A tyrosine on a loop of the target, a plasmid stabilization protein from Alteromonas, lies beside a mostly hydrophobic patch of strand residues, with an aspartate on a nearby helix. The binder is a helical miniprotein of 69 residues. Every structure and outcome here is computed, with no binding measurement behind it.

Target: MSNLTSYLLSKDAENDIREVVRYTLKNWGEKQVKLYRSALRNQFDKIGTNEVVCKYYSKTLPSVKFTIVKEHFIFYISPPNEKPIIIAVLHKSRDMVRHLSSRSKGTLY

Starting binder: MVSEKEIEEAIKEAEKYLKKRKEKGKKFTPKELFVKAILKELKSSNISDKQRKYLLKILKELLKEVKKQ

Here is the predicted structure of the unmutated complex.
Amino acid sequence: MSNLTSYLLSKDAENDIREVVRYTLKNWGEKQVKLYRSALRNQFDKIGTNEVVCKYYSKTLPSVKFTIVKEHFIFYISPPNEKPIIIAVLHKSRDMVRHLSSRSKGTLY
Amino acid sequence: MVSEKEIEEAIKEAEKYLKKRKEKGKKFTPKELFVKAILKELKSSNISDKQRKYLLKILKELLKEVKKQ
Repeated sequence: MSNLTSYLLSKDAENDIREVVRYTLKNWGEKQVKLYRSALRNQFDKIGTNEVVCKYYSKTLPSVKFTIVKEHFIFYISPPNEKPIIIAVLHKSRDMVRHLSSRSKGTLY
Repeated sequence: MVSEKEIEEAIKEAEKYLKKRKEKGKKFTPKELFVKAILKELKSSNISDKQRKYLLKILKELLKEVKKQ
């Protein structure tokens, strides 16, 4: 956890990332872990510099944004003039978020 | 400055809700996962007062949403 980053990881997001790493290591090995960690870090950096084309989780919660990297949704919030906070990293196949993988005209931003 | 009492009340409300949900044994919805994550950050000292105020605003919105379900 570095104060030099352009973003903050919530404690739950850190736990989510640990689970991603553990699962990836078990199933695909260290090379894939390195690639996946790098992809996540790059996307987090883009969130921090406001370079992401984000989507909104729901119309009633416009403050919660998300983006996708590989097989995971990254959920975050962006306080005005403050570092964004990553609040969850969830796999796309989970029932509770699976519907967000579909694109529709009402959800593109 | 954000009122300490407002933060404390929101934290207690969120903890009570999540405890009830956990007792039912079902997995949390995404909104409930966001409540859990934000609750932990509000309790931490790693964020600025501006971030705390924004997190409190979002927590209140989320609690309204999850209680409607």

The binder's second helix runs from the target's Tyr57 to its Asp12, and the third follows the target's Leu61, Ile77 and Pro80. Each variant makes swaps in the parent, the best binder so far, and replaces it only if predicted to bind better.

Would you call E41K/L62V a stronger or weaker binder than the parent?

Prediction: weaker. On the second helix, Glu41 hydrogen-bonds to the backbone of target Lys11, while the oppositely charged lysine rests against target Ile85 instead. Val62 still reaches target Leu61, so the lost bond is a plausible cause.

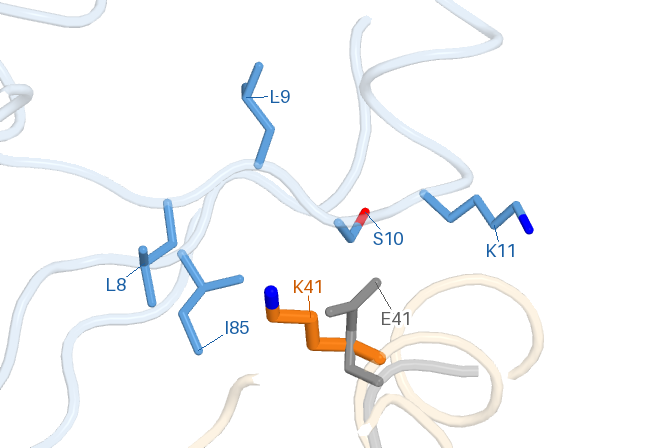
E41K near target Ser10, Lys11 and Ile85, with the old side chain gray, the new one orange and the target's residues blue. These views use one predicted model apiece and draw its polar contacts as dashes; a bond that most other predictions lack is treated as absent in the text.

Does the L55M variant bind less or more avidly?

Prediction: more avidly, so it becomes the parent. On the third helix, methionine meets target Ile77 and Ile85 as leucine did, and binder Ser48 loses its hydrogen bond to target Glu82. The contacts do not explain the gain, though a flexible side chain may fit better.

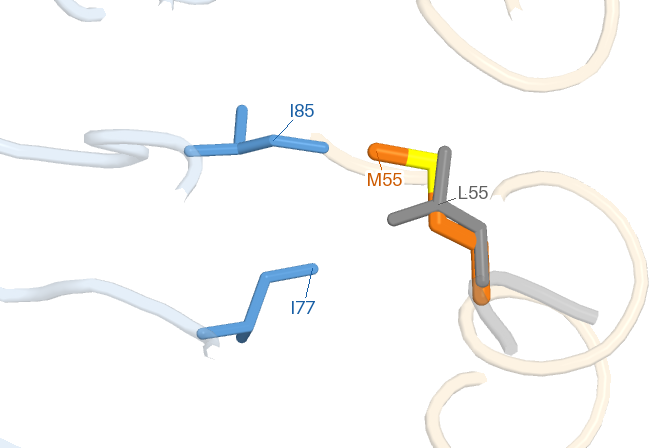
L55M beside target Ile77 and Ile85.

If the parent acquires P30Y/E65R, which way does binding move?

Prediction: sharply downward, with no reliable placement on the target. The parent's Pro30 starts the second helix against target Tyr57, Met96 and Val97, and its Glu65 hydrogen-bonds to target Thr60. Either added bulk or the charge reversal could be responsible.

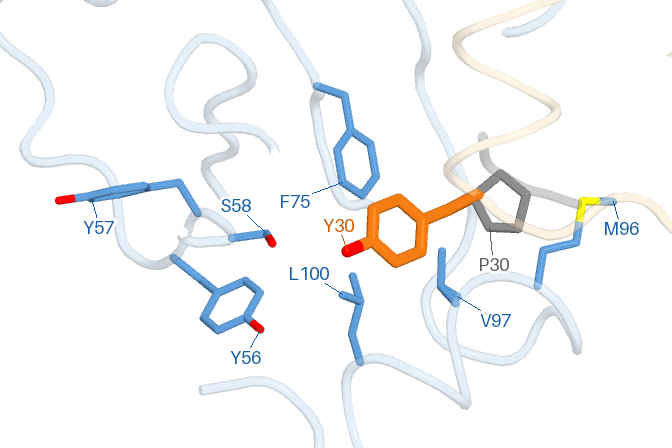
P30Y near target Tyr57, Met96 and Val97.

Does P30D/E65Y leave the target bound more firmly?

Prediction: no, far less firmly. Asp30 gains hydrogen bonds to target Tyr57 and the Met96 backbone but leaves Val97, and Tyr65 touches target Thr60 without bonding to it. New polar bonds may be poor compensation for placing a charge among hydrophobic residues.

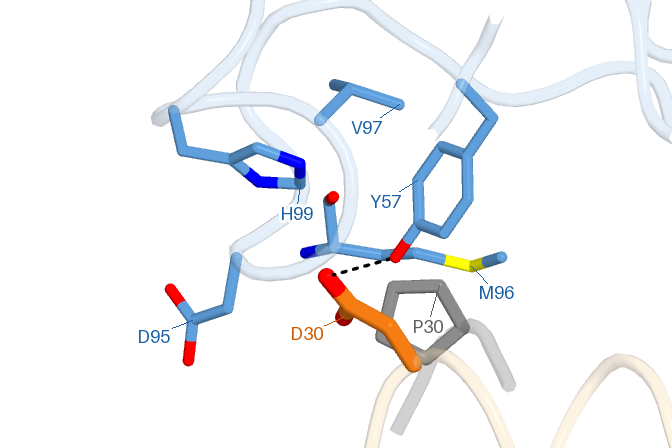
P30D near target Tyr57, Met96 and Val97.

For F34L/K50G, what is the direction of any change in binding?

Prediction: steeply downward. The binder's Phe34 sits among target Tyr57, Val64, Phe75 and Ile87, and the smaller leucine keeps only Phe75 and Ile87. Gly50 largely gives up target Glu82, and glycine may also loosen the third helix.

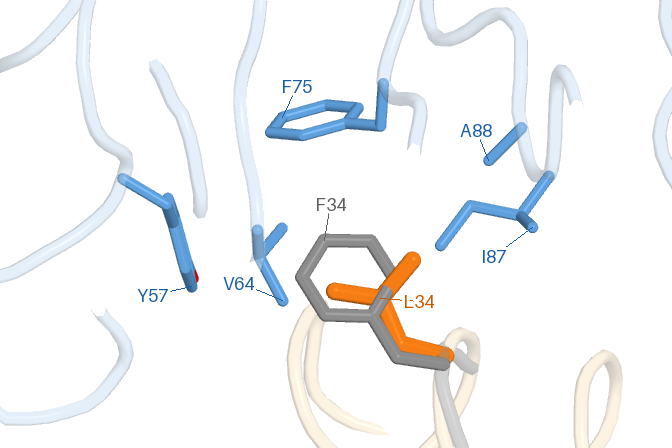
F34L among target Tyr57, Val64, Phe75 and Ile87.

Is K31Y/Y54H a stronger or weaker binder?

Prediction: much weaker. Tyr31 keeps lysine's partners, target Tyr57 and Leu61. The parent's Tyr54 lies along the target from Ile77 to Pro80, whereas histidine reaches only Pro79, suggesting that the larger ring matters. Binder Lys36 also loses its salt bridge to target Asp12.

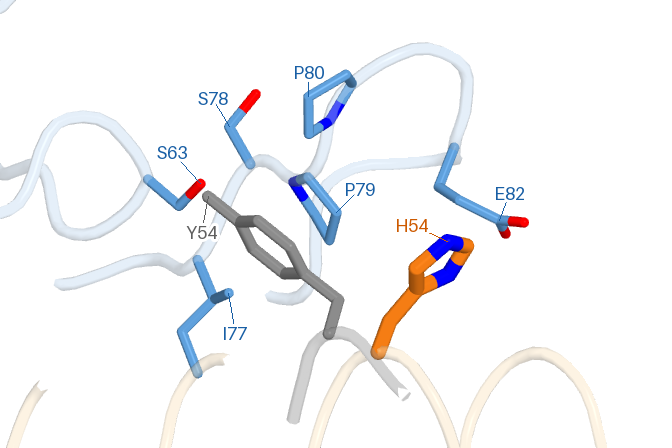
Y54H beside target Ile77, Ser78, Pro79 and Pro80.

Does E41Y/E61N bind less or more avidly?

Prediction: far less avidly, and the binding arrangement is uncertain. The binder's Glu61 only grazes the target in the parent, so replacing Glu41, with its bond to the target's Lys11 backbone, seems the likelier cause.

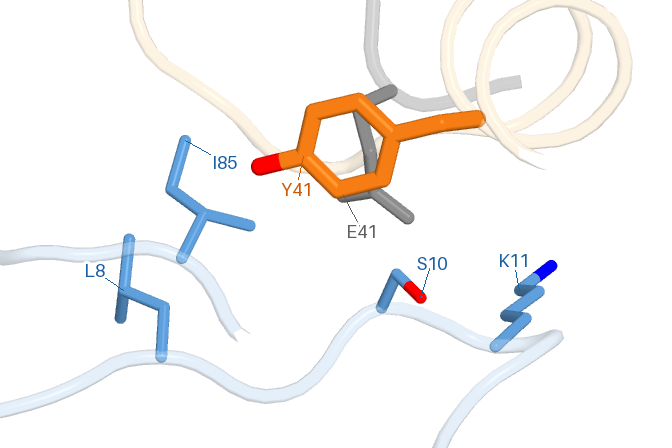
E41Y near target Ser10 and Lys11.

Where would K40I/E65R take binding?

Prediction: a long way down, without a dependable model of the complex. Isoleucine cannot form the salt bridge that binder Lys40 makes with target Asp12. E65R has already appeared in another poorly ranked variant, so either swap may contribute.

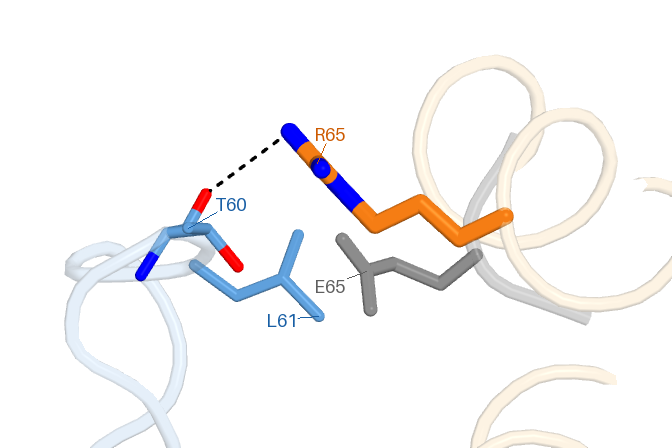
E65R near target Thr60 and Leu61.

Does F34A/S48I/Q51G/E61L hold the target more firmly?

Prediction: no, much less firmly, with no clear docking position. The parent's Ser48, Gln51 and Glu61 make only glancing contacts. Cutting Phe34 to a methyl group would vacate the hydrophobic pocket, making it the leading suspect.

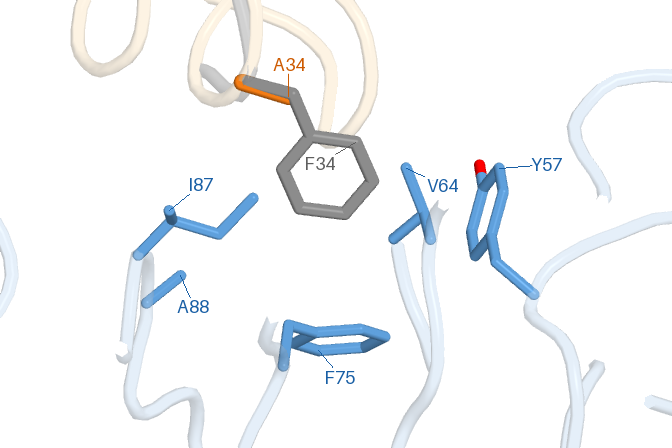
F34A among target Tyr57, Val64, Phe75 and Ile87, with the variant laid onto the earlier design's pose.

In which direction does F34L/E65D shift binding?

Prediction: markedly downward. This time Leu34 keeps target Tyr57 and Ile87 but misses Val64 and Phe75, again appearing too small to span the pocket. The shorter Asp65 preserves the bond to target Thr60 but no longer reaches Leu61.

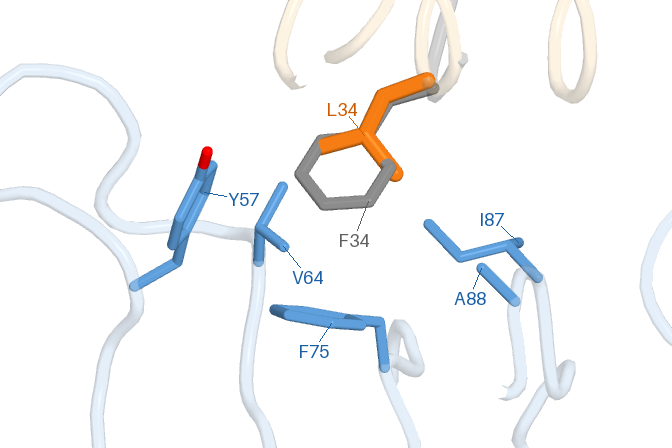
F34L among target Tyr57, Val64, Phe75 and Ile87.

Would you expect P30F/E61F to be stronger or weaker?

Prediction: far weaker, and its position on the target is unresolved. Phenylalanine is hydrophobic like Pro30's surroundings, but may not fit where the compact proline does. The ring at binder position 61 could also interfere.

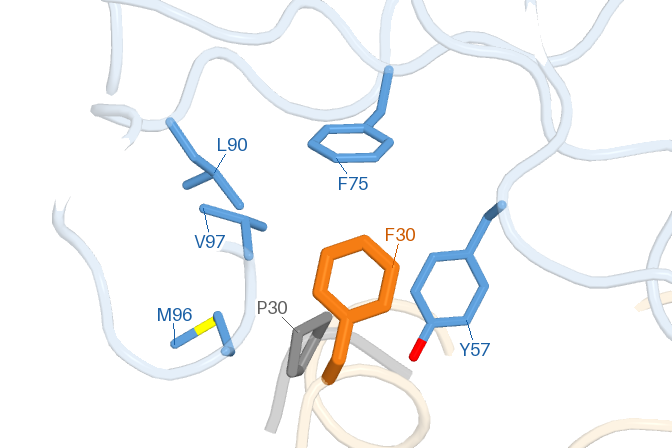
P30F near target Tyr57, Met96 and Val97.

Does T29M/F34L bind less or more avidly?

Prediction: much less avidly, with no trustworthy bound structure. The parent's Thr29, in a loop, only brushes target Met96. F34L has now fared badly with different partners, which points to the missing ring without isolating it.

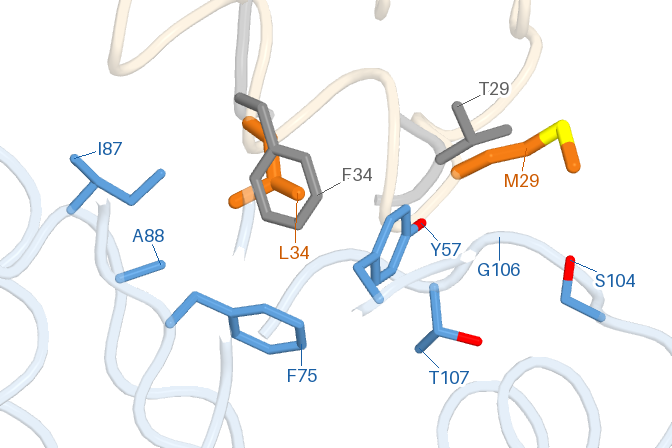
F34L and T29M, with target residues including Tyr57, Phe75 and Ile87.

If the parent takes on L33I/E61G, which way does binding go?

Prediction: strongly downward. Ile33 keeps target Leu90 and adds Met96, so its packing offers no explanation. Gly61 may destabilize the third helix, where binder Lys57 loses its hydrogen bond to target Ser63.

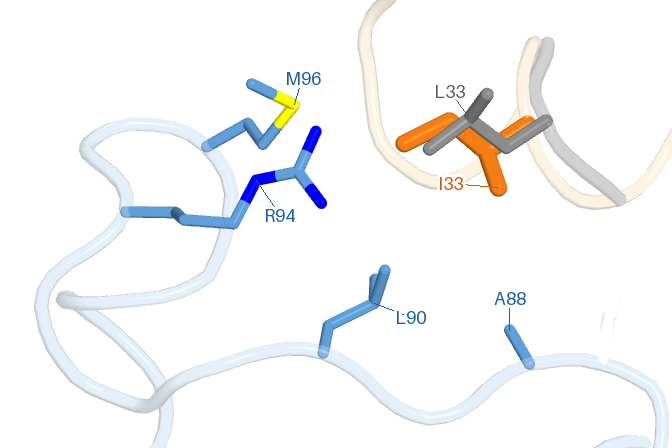
L33I near target Leu90 and Met96.

Is the target bound more firmly with A37S/I47Y?

Prediction: yes, more firmly, and both swaps carry forward. Ser37 stays small while its hydroxyl adds hydrogen bonds to target Ser10 and the Ile87 backbone. In the binder's loop, Ile47 had no steady contact, but tyrosine reaches target Leu8 and Ile85. Either or both could supply the gain.

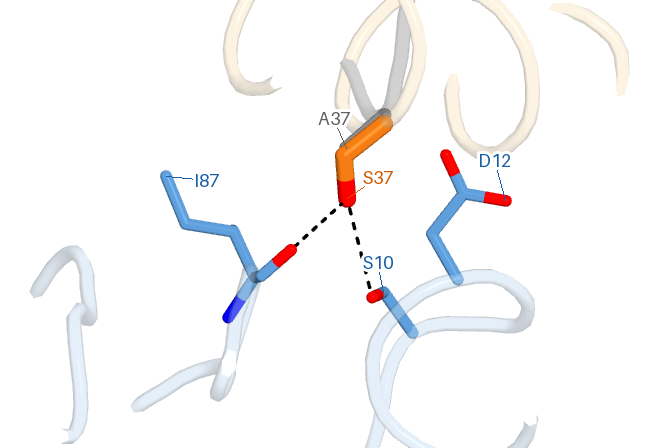
A37S among target Ser10, Asp12 and Ile87.

For K40R/S48H, which way does binding change?

Prediction: upward, giving a new parent. Arg40 preserves the salt bridge to target Asp12 and now lies against Lys11, while His48, like serine, only skims target Glu82. Arginine's broad charged group may suit the aspartate, though its effect is not isolated.

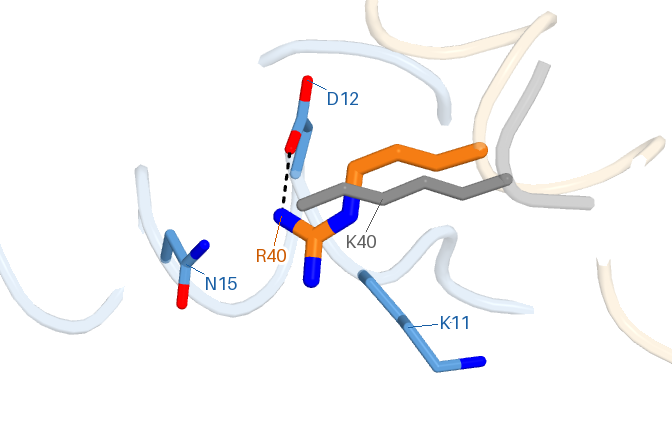
K40R near target Lys11, Asp12 and Asn15.

Does F34I/I58R make a stronger or weaker binder?

Prediction: weaker. Ile34 retains target Phe75 and Ile87 but loses Tyr57, Val64 and Ala88. On the third helix, Arg58 hydrogen-bonds to target Ser63 but abandons Ile77. Both swaps give up hydrophobic contact, which probably outweighs the new bond.

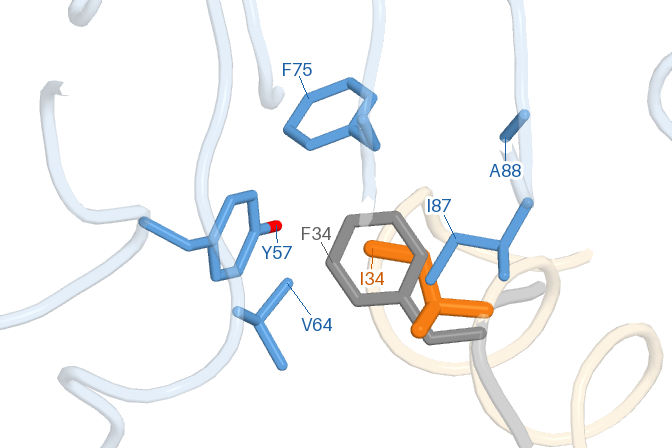
F34I among target Tyr57, Val64, Phe75, Ile87 and Ala88.

Does K31L/L33I/K36R/I58V bind less or more avidly?

Prediction: more avidly, and all these swaps join the parent. Leu31 keeps target Tyr57 but drops Leu61, Ile33 keeps Leu90, Arg36 keeps the Asp12 salt bridge, and Val58 keeps Ser63 and Ile77. Binder Glu61 gains a hydrogen bond to target Ser63, but no single swap can be credited. L33I is tolerated here, adding to the suspicion of E61G earlier.

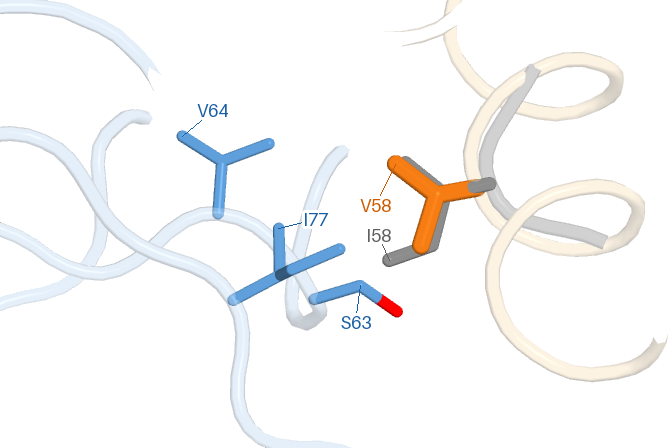
I58V near target Ser63, Val64 and Ile77.

Which way would E41T/E61P move binding?

Prediction: downward. The short Thr41 loses the hydrogen bond to the target's Lys11 backbone. Pro61 loses the one to target Ser63, and proline tends to distort a helix.

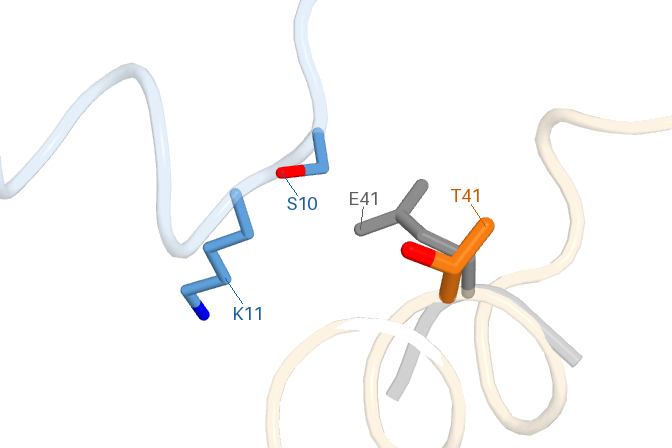
E41T near target Ser10 and Lys11.

Does P30Q/R40M/Y54S/E65L leave the target more firmly bound?

Prediction: no, less firmly. Gln30 gains a hydrogen bond to target Arg94 but leaves Tyr57 and Val97. Met40 forfeits the salt bridge to target Asp12, Ser54 reaches only Pro79, and Leu65 cannot hydrogen-bond to Thr60. These losses probably add up.

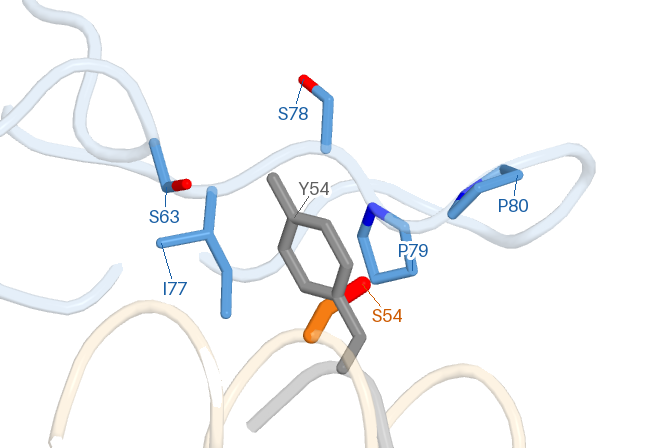
Y54S near target Ile77, Ser78, Pro79 and Pro80.

The best design overall carries K31L/L33I/K36R/A37S/K40R/I47Y/S48H/L55M/I58V. It is predicted to bind far better than the start, with a confidently modelled interface.

Final binder: MVSEKEIEEAIKEAEKYLKKRKEKGKKFTPLEIFVRSILRELKSSNYHDKQRKYMLKVLKELLKEVKKQ

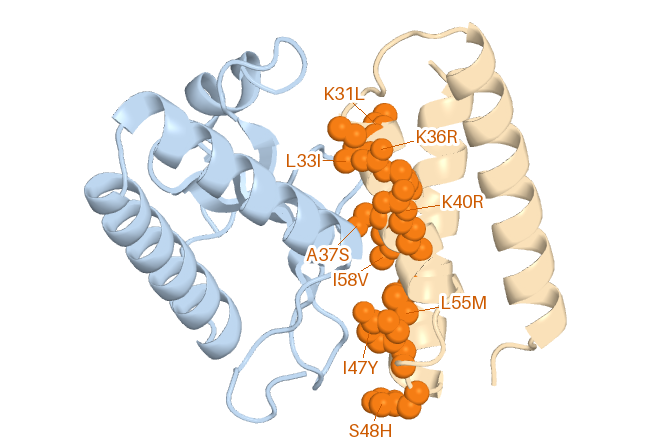
The final complex, with the target pale blue, the binder pale orange and side chains that differ from the start as orange spheres.

Most swaps came in groups, so the lessons are inferences. The predictions favor phenylalanine at binder position 34, filling the pocket of target Tyr57, Val64, Phe75, Ile87 and Ala88, and a compact proline at 30 against target Tyr57, Met96 and Val97. They favor tyrosine at 54 along target Ile77 to Pro80, and aliphatic side chains at 33 and 58. Met55 and Tyr47 arrive with predicted gains, although neither is a clear contact in the final model.

Around this core, the predictions favor positive charges at binder positions 36 and 40 for target Asp12, and a small hydroxyl at 37 for Ser10 and the Ile87 backbone. Glutamates at 41, 61 and 65 serve the target's Lys11 backbone, Ser63 and Thr60, respectively. They argue against shrinking the rings at 34 and 54, replacing Pro30 with bulky or polar residues, removing the charge at 40 or the glutamates at 41 and 65, and putting glycine or proline into the third helix.